An arginine flanked by lysines and exposed isoleucines marks the binding site on this target, a DUF5666 domain-containing protein from Verrucomicrobiales. A 66-residue minibinder was varied against it. All structures and effects on binding described here were computed, and none was measured.

Target sequence: MNVYIAIISLTIVSSNTVFSAVPPMSPKELKESSDFVITGKVIGVSSKISKSKVEKSIGIHRDKIFKIVIKVKSVSKGEAIKVGQQITIGAWQASVRIPPIPGPQGNYPIPNKGDFVKAYLHKKSENNYTLLHPNGFKINNK

Starting binder: SKMMTEMLEALDLILAAIFVTLMIIFLRLYQKTGKEKYKRLFDKTERLKEESDKLFEDIPFPPENQ

Structure prediction before any mutation:
């Protein structure tokens, strides 16, 4: 057994006792850590696969990158986002991990077009925001 | 288009799988034989994988209703 295969195997076995890479944040932690807190309707979702920024090793590391467009209904934190504005929120989930890593990696859940959400955000650039990791969306259709 | 994005994503993964498989094969041959040619083949394959991964980094987003 070569060293890389042995390391991959040991990592898989050891990771069986780990359920999440990052524990979810409480609503208080989400609010305190975010630049913006908004609610709105998801008007578009698209995704693509991209290379992960994980350090190189023998393996395949790909992420699913989401572009989520929301029409803002309310703003409870932050001044640069206005009601009625359309903003783009970036999010990600692991798509391929070889060797595999147990548990979900990235942002969870990801909403669908038509959902109403509460979102906890950092500003990336004009009209482009990133979601707080790992649970920066709360889907609230009812 | 969504079909073009999906096709490029599939090609990216197929090439990555081929290169990783070759890297494993050459690494095992190097470990078994001690011949430096297999280490050089492993290194060359790793560079090819890196170039392939870079080529597919900028697959465009498909339209939002897909």
């Amino acid at each position: 057994m070569n060293v890389y295969i042995a390391i991959i195997s040991l990592t898989i076995v050891s990771s069986n006792t780990v359920f999440s890479a990052v524990p979810p944040m409480s609503p208080k932690e989400l609010k305190e850590s975010s630049d913006f807190v908004i609610t709105g309707k998801v008007i578009g979702v698209s995704s693509k696969i991209s290379k992960s920024k994980v350090e190189k090793s023998i393996g395949i590391h790909r992420d699913k990158i989401f572009k989520i467009v929301i029409k803002v209904k309310s703003v409870s934190k932050g001044e640069a986002i206005k009601v009625g504005q359309q903003i783009t929120i970036g999010a990600w989930q692991a798509s391929v991990r070889i060797p595999p890593i147990p548990g979900p990696q990235g942002n969870y859940p990801i909403p669908n077009k038509g959902d109403f959400v509460k979102a906890y955000l950092h500003k990336k650039s004009e009209n482009n925001y990133t979601l707080l990791h790992p649970n920066g969306f709360k889907i609230n259709n009812k | 288009s969504k079909m073009m994005t999906e096709m490029l994503e599939a090609l990216d993964l197929i090439l990555a799988a081929i290169f990783v498989t070759l890297m494993i094969i050459f690494l095992r041959l190097y470990q078994k034989t001690g011949k430096e040619k297999y280490k050089r083949l492993f290194d060359k394959t790793e560079r090819l994988k890196e170039e392939s991964d870079k080529l597919f980094e900028d697959i465009p987003f498909p339209p939002e209703n897909q």

The binder used two helices and a C-terminal loop. Its helices lay against the target's Ile58, Gly59 and Ile60, and its Asp12 and Asp53 formed salt bridges with that arginine, Arg62. In the binder's loop, Phe61 rested across the target strands bearing Ser46 to Lys48 and Ile65 to Lys67. This design was the first lead, and each variant was made from the current lead.

Changing leucine 27 to proline and phenylalanine 61 to lysine was predicted to diminish binding greatly. Leu27 had only grazed target Ile58, whereas Phe61 had packed broadly on the strands. The variant could not be placed reliably. Proline may have disrupted the first helix, and lysine may have been repelled by target Lys48 and Lys67.

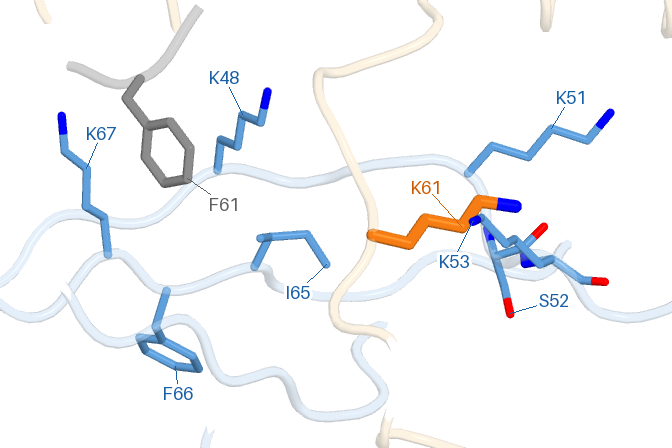
Phenylalanine 61 to lysine, overlaid on the earlier pose, with the old side chain gray, the new one orange and target residues, including Lys48, Ile65 and Lys67, blue. Here and below, any dashes link polar atoms that lie close in one sampled model; a bond that most other predictions lack is treated as absent in the text.

Substituting alanine 16 to aspartate and lysine 49 to aspartate was expected to enhance affinity, and this variant became the current lead. Ala16, in the first helix, had packed against target Ile60, and Lys49, in the second, had hydrogen-bonded to the backbone of target Gly59. Both aspartates now formed salt bridges with target Lys51, and Asp16 also paired with target Arg62. Charge complementarity probably helped, though neither substitution was tested alone.

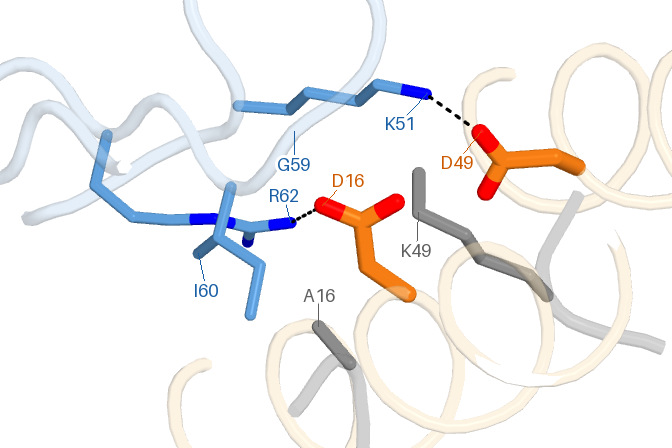
Alanine 16 to aspartate and lysine 49 to aspartate, with target Lys51, Gly59, Ile60 and Arg62.

The calculation strongly disfavored aspartate 16 to glutamate with phenylalanine 42 to methionine. Glu16 kept the salt bridges to target Lys51 and Arg62, but Met42, in the second helix, gave up the ring's contact with target Ile58. Lost hydrophobic packing or a poorer fit of the longer acid could have been responsible.

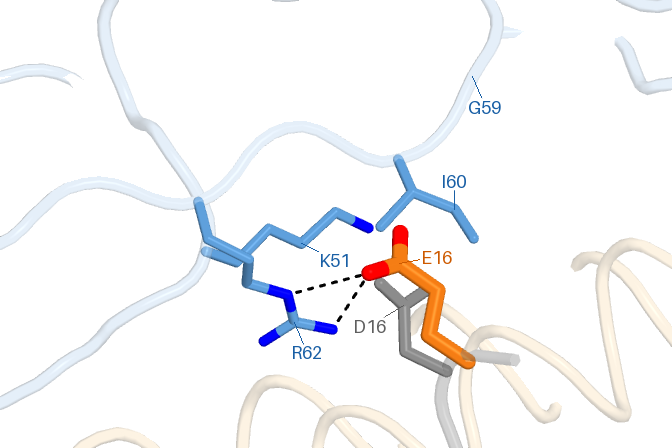
Aspartate 16 to glutamate, beside target Lys51, Ile60 and Arg62.

Tyrosine 30 to phenylalanine with glutamine 31 to valine left predicted binding about the same, and the lead was retained. Neither of the original first-helix residues had touched the target consistently. Val31 reached target Ile5, outside the main site, to no evident benefit.

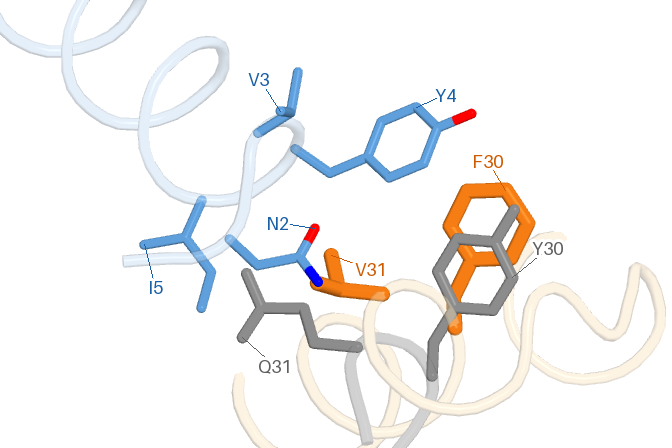
Glutamine 31 to valine and tyrosine 30 to phenylalanine, with target Asn2 through Ile5.

Expected affinity scarcely moved with leucine 13 to isoleucine and glutamate 64 to methionine, so neither was kept. Ile13 leaned on target Arg62 as leucine had. In the loop, Glu64 had touched target Gly44 and Val45, while methionine reached target Gly44, Ser46, Lys67 and Val69. The wider contact brought no apparent advantage.

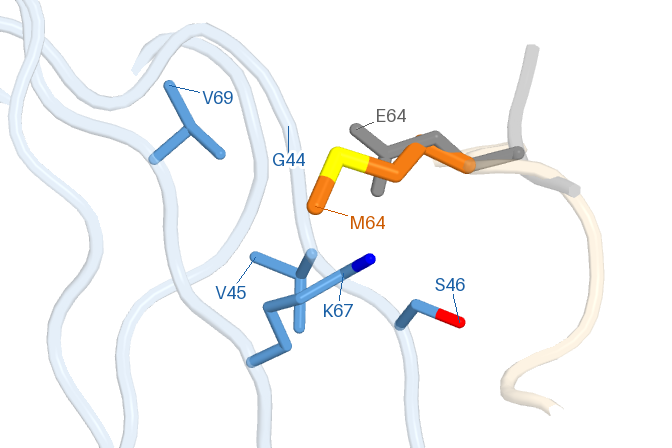
Glutamate 64 to methionine, among target Gly44, Val45, Ser46, Lys67 and Val69.

A variant carrying phenylalanine 61 to tyrosine and proline 62 to valine was predicted to boost binding and became the current lead. Tyr61 preserved most of the ring's packing. Pro62 had accepted a hydrogen bond from target Ser46, whereas Val62 paired backbone to backbone with target Ser47, and binder Glu64 did likewise with target Val45. Proline lacks an amide hydrogen, so replacing it may have helped the loop align with the target strand.

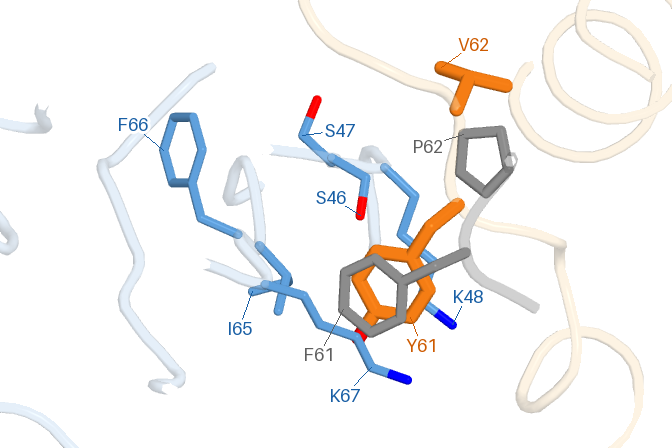
Phenylalanine 61 to tyrosine and proline 62 to valine, against target Ser46 to Lys48 and Ile65 to Lys67.

Changing valine 62 to histidine and glutamine 66 to aspartate was expected to reduce affinity. His62 retained the backbone bond to target Ser47, and binder residue 66 made no lasting contact in either form. The contacts offered no clear explanation, although valine's preference for an extended backbone may have mattered.

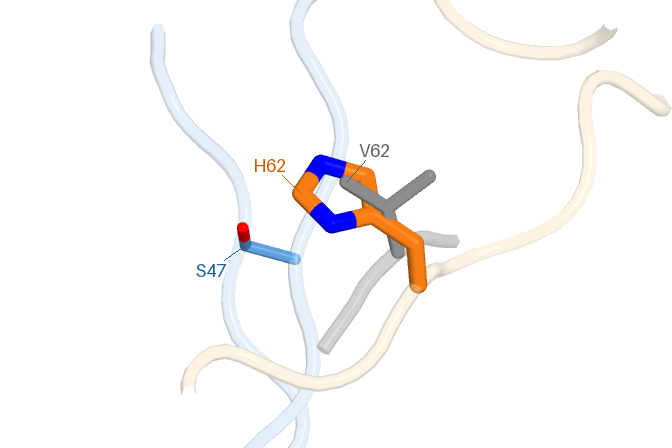
Valine 62 to histidine, next to target Ser47.

Proline 60 to glutamate with tyrosine 61 to glutamate was heavily disfavored by the calculation. Binder residue 60 stayed marginal to the interface. Glu61 gained a salt bridge to target Lys67, but the binder lost hydrogen bonds from Glu57 and Ile59 to target Lys48, and from Glu9 to target Ile49. A new charge pair apparently could not make up for losing the aromatic ring, the proline's rigidity, or both.

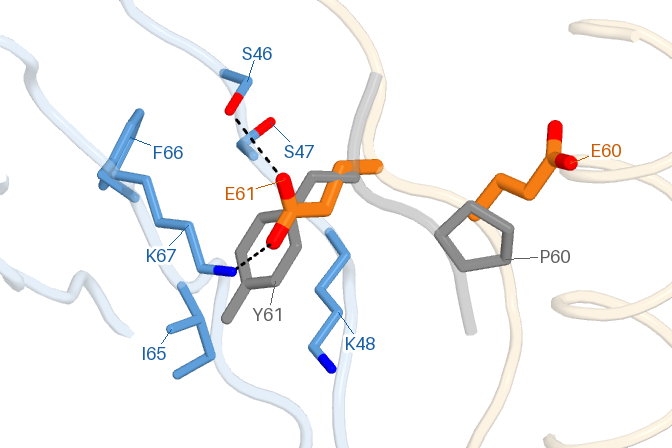
Tyrosine 61 to glutamate and proline 60 to glutamate, with target Ser46, Ser47, Lys48 and Lys67.

Aspartate 16 to lysine, combined with arginine 28 to phenylalanine, was predicted to diminish binding sharply. In the lead, Asp16 had touched target Lys51 and paired with target Arg62, while binder Arg28 lay against target Ile7. No dependable pose emerged. Repulsion of Lys16 by the basic patch was a plausible cause, though Phe28 may have contributed.

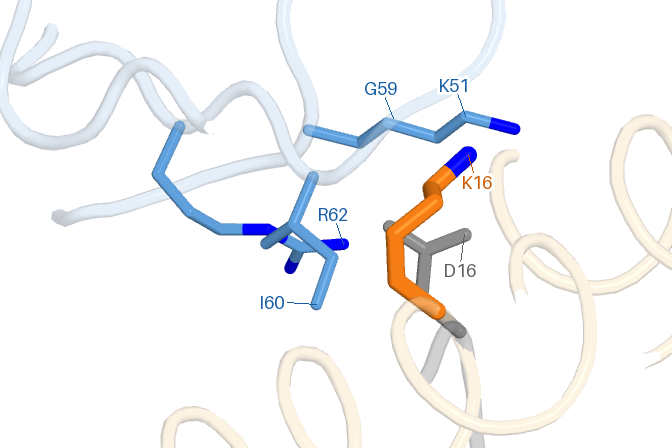
Aspartate 16 to lysine, overlaid on the earlier pose near target Lys51 and Arg62.

The calculation favored alanine 17 to valine with aspartate 53 to serine, making this variant the current lead. Val17 packed against target Ile60, which alanine had hardly reached. Ser53, in the second helix, replaced a salt bridge to target Lys51 with simple packing. Binder Val20 also settled against target Ile60, and binder Glu57 paired with target Lys53. Better cover of the exposed isoleucine or the rearranged charge pairs could explain the gain.

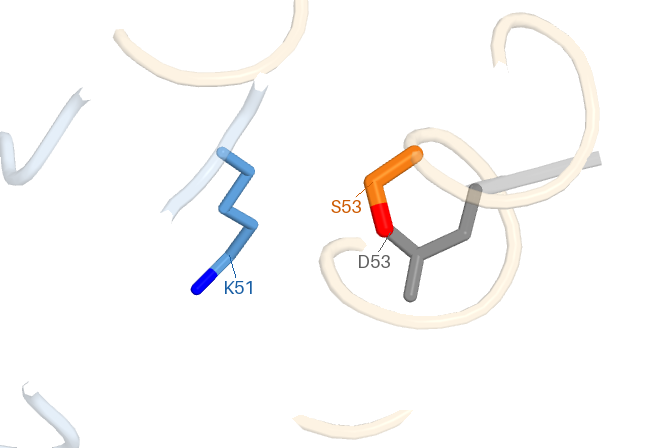
Aspartate 53 to serine, beside target Lys51.

Glutamine 31 to lysine with tyrosine 61 to phenylalanine made little difference to predicted binding and was not adopted. Binder residue 31 remained without a stable partner, and Phe61 covered the same strand residues as tyrosine. The hydroxyl thus seemed dispensable, suggesting that the earlier gain in the loop owed more to Val62.

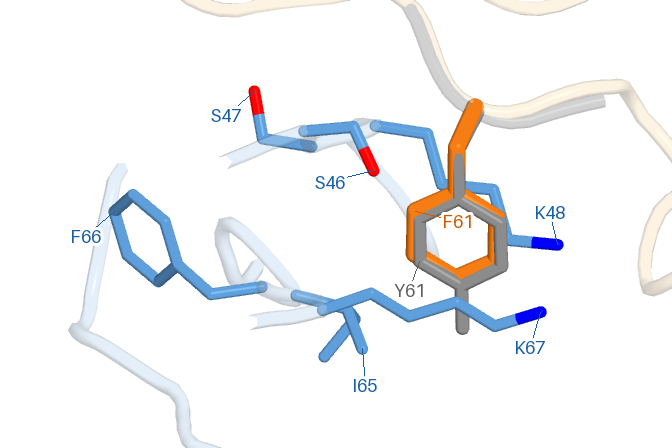
Tyrosine 61 to phenylalanine, over target Ser46 to Lys48 and Ile65 to Lys67.

The calculation was indifferent to glutamate 50 to aspartate with proline 63 to aspartate, so the lead stood. The shorter acid in the second helix still paired with target Lys51, although binder Asp49 lost its own bridge to that lysine. Binder residue 63 only brushed target Val45 and Ser46 in either form.

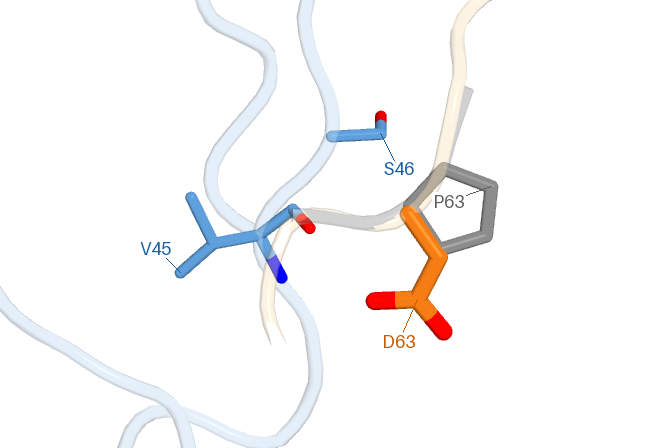
Proline 63 to aspartate, near target Val45 and Ser46.

Combining glutamate 57 to aspartate with proline 63 to aspartate left expected affinity essentially unchanged, and the lead stayed. Asp57 kept both the backbone hydrogen bond to target Lys48 and the salt bridge to target Lys53, while binder residue 63 remained peripheral. A flexible lysine could presumably meet either length of acid.

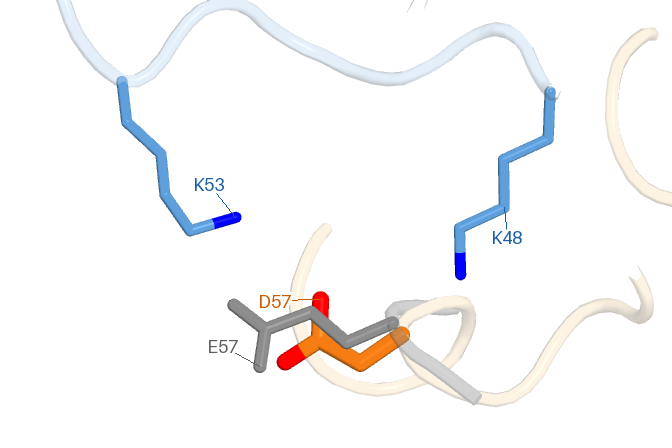
Glutamate 57 to aspartate, with target Lys48 and Lys53.

Glutamate 50 to aspartate together with glutamate 57 to aspartate was predicted to bind about as well as the current lead, which was kept. The acids held their respective bridges to target Lys51 and Lys53. Binder Asp49 again lost its bridge, suggesting some redundancy among the acids around target Lys51.

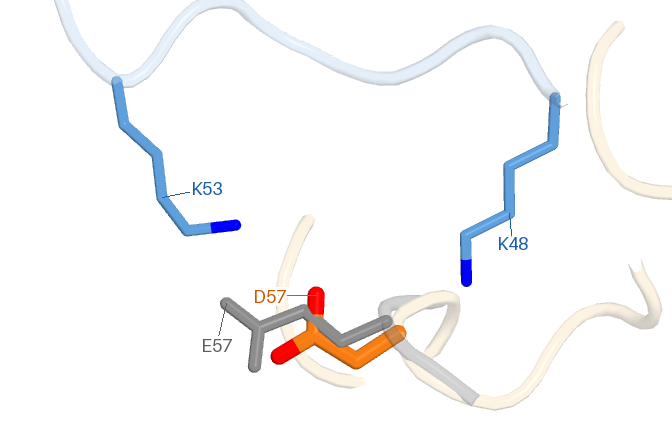
Glutamate 57 to aspartate in this variant, alongside target Lys48 and Lys53.

Substituting aspartate 58 to serine and isoleucine 59 to leucine was expected to reduce affinity. Ser58 lost a glancing contact with target Lys48, while Leu59 kept the backbone bond to it. Farther away, binder Glu9 released target Ile49, although binder Asp16 gained a bridge to target Lys51. A small change in seating, or less negative charge near the lysines, may have been the cost.

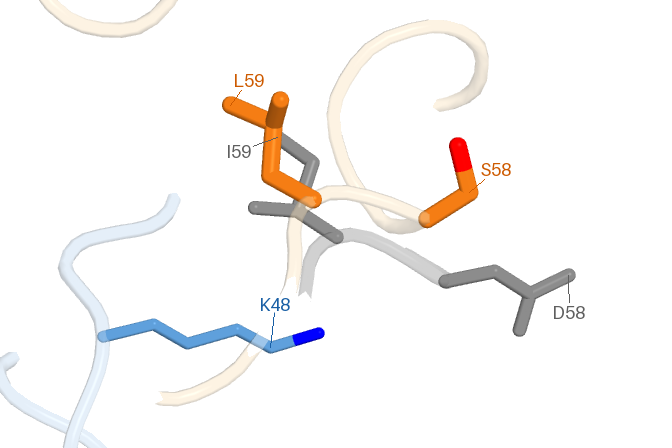
Isoleucine 59 to leucine and aspartate 58 to serine, beside target Lys48.

Leucine 11 to isoleucine with glutamine 31 to lysine was neutral in the calculation and was not carried forward. Neither first-helix position engaged the target steadily before or after, which probably explains the tolerance.

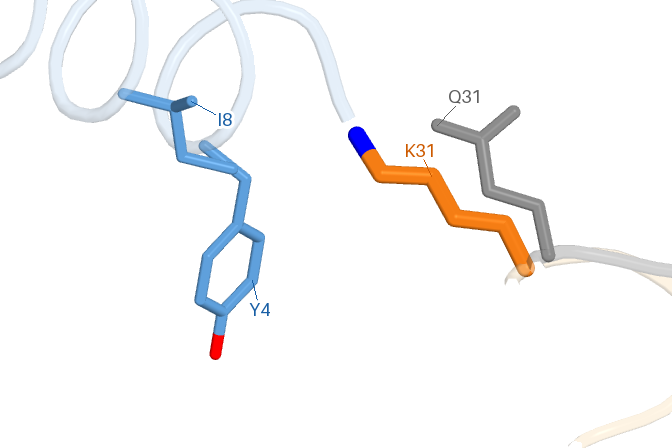
Glutamine 31 to lysine, with target Tyr4 and Ile8.

Aspartate 16 to isoleucine with valine 62 to glutamate was predicted to diminish binding severely. Ile16 packed against target Ile60 and Arg62 but could not form the aspartate's salt bridge, while Glu62 kept the backbone bond to target Ser47. The binder shifted, separating its Leu13 from target Arg62 and its Val17 from target Ile60. The lost charge pair may have held the helix in register, but the loop substitution could also have hurt.

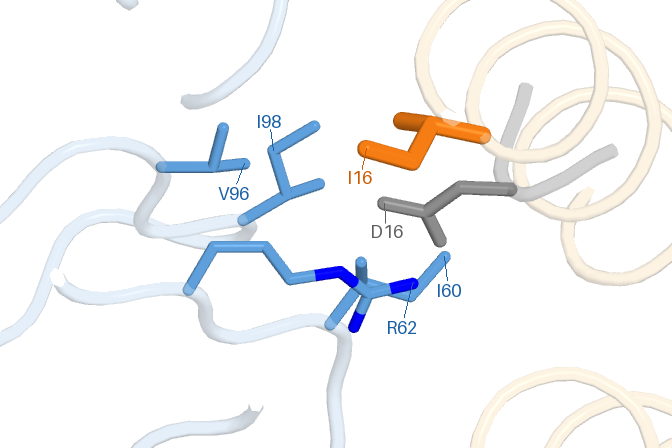
Aspartate 16 to isoleucine, with the old binder overlaid on the new pose near target Ile60, Arg62, Val96 and Ile98.

A large reduction in affinity was expected from leucine 13 to arginine with glutamate 57 to aspartate. Leu13 had rested on target Arg62 and Glu57 had engaged target Lys48 and Lys53, but the variant had no trustworthy placement. Because Asp57 had been tolerated twice, Arg13 was the likelier cause, probably by setting one arginine against another.

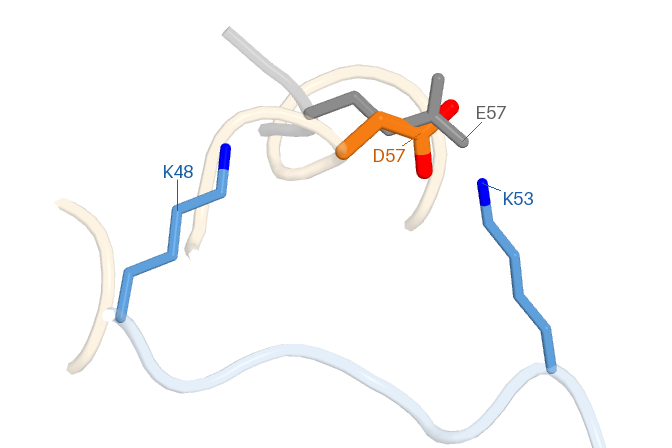
Glutamate 57 to aspartate, overlaid on the earlier pose beside target Lys48 and Lys53.

Glutamine 31 to lysine with aspartate 49 to lysine was strongly disfavored by the calculation. Asp49 had paired with target Lys51, whereas Lys49 put a positive charge next to it. Despite a new bridge to target Glu55, contacts were lost between binder Leu13 and target Arg62, and between binder Glu57 and target Lys53. Lys31 had no regular contact and had been harmless before, so repulsion at binder position 49 was the probable cause.

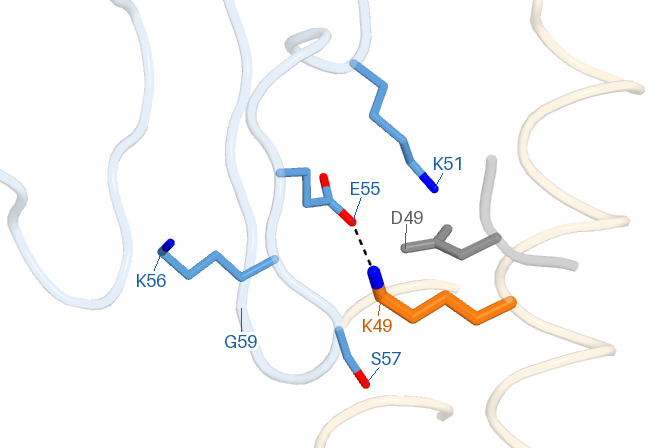
Aspartate 49 to lysine, near target Lys51, Glu55 and Gly59.

The best design overall was therefore the lead established by alanine 17 to valine and aspartate 53 to serine, which also carried Asp16, Asp49, Tyr61 and Val62. It was predicted to bind far better than the starting design, and its interface was modelled with confidence.

Final binder: SKMMTEMLEALDLILDVIFVTLMIIFLRLYQKTGKEKYKRLFDKTERLDEESSKLFEDIPYVPENQ

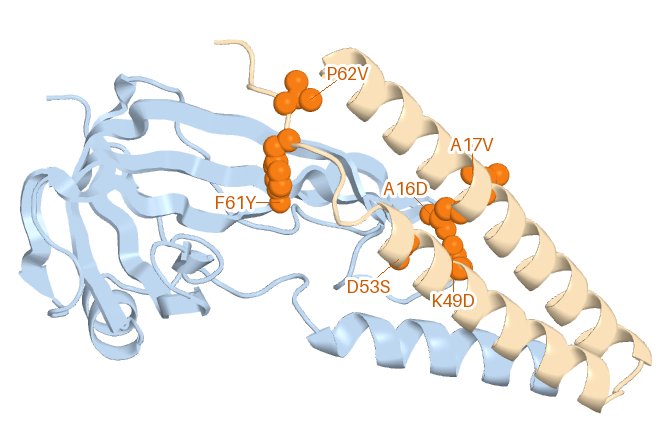
The final complex, with the target pale blue, the binder pale orange and side chains that differ from the start as orange spheres.

Taken together, the predictions favored a binder that met the target's basic patch with acids. Binder Asp12 and Asp16 faced target Arg62, binder Asp49 and Glu50 faced target Lys51, and binder Glu57 reached target Lys53. Either acid served at binder positions 50 and 57, whereas every variant that replaced Asp16 fared much worse, always alongside another substitution. Nonpolar side chains completed the helical face, with Leu13 or isoleucine on target Arg62, Val17 and Val20 on target Ile60, and Ile24 and Phe42 on target Ile58.

In the binder's loop, the predictions favored phenylalanine or tyrosine at position 61, followed by a valine whose backbone could pair with the target strand. They argued against positive charge at binder positions 13, 16 and 49, and against trading the aromatic ring at 61 for a charged side chain. Variants that loosened binder Glu9 from target Ile49 were also disfavored, while the substitutions tried at binder positions 11, 30, 31 and 63 offered little.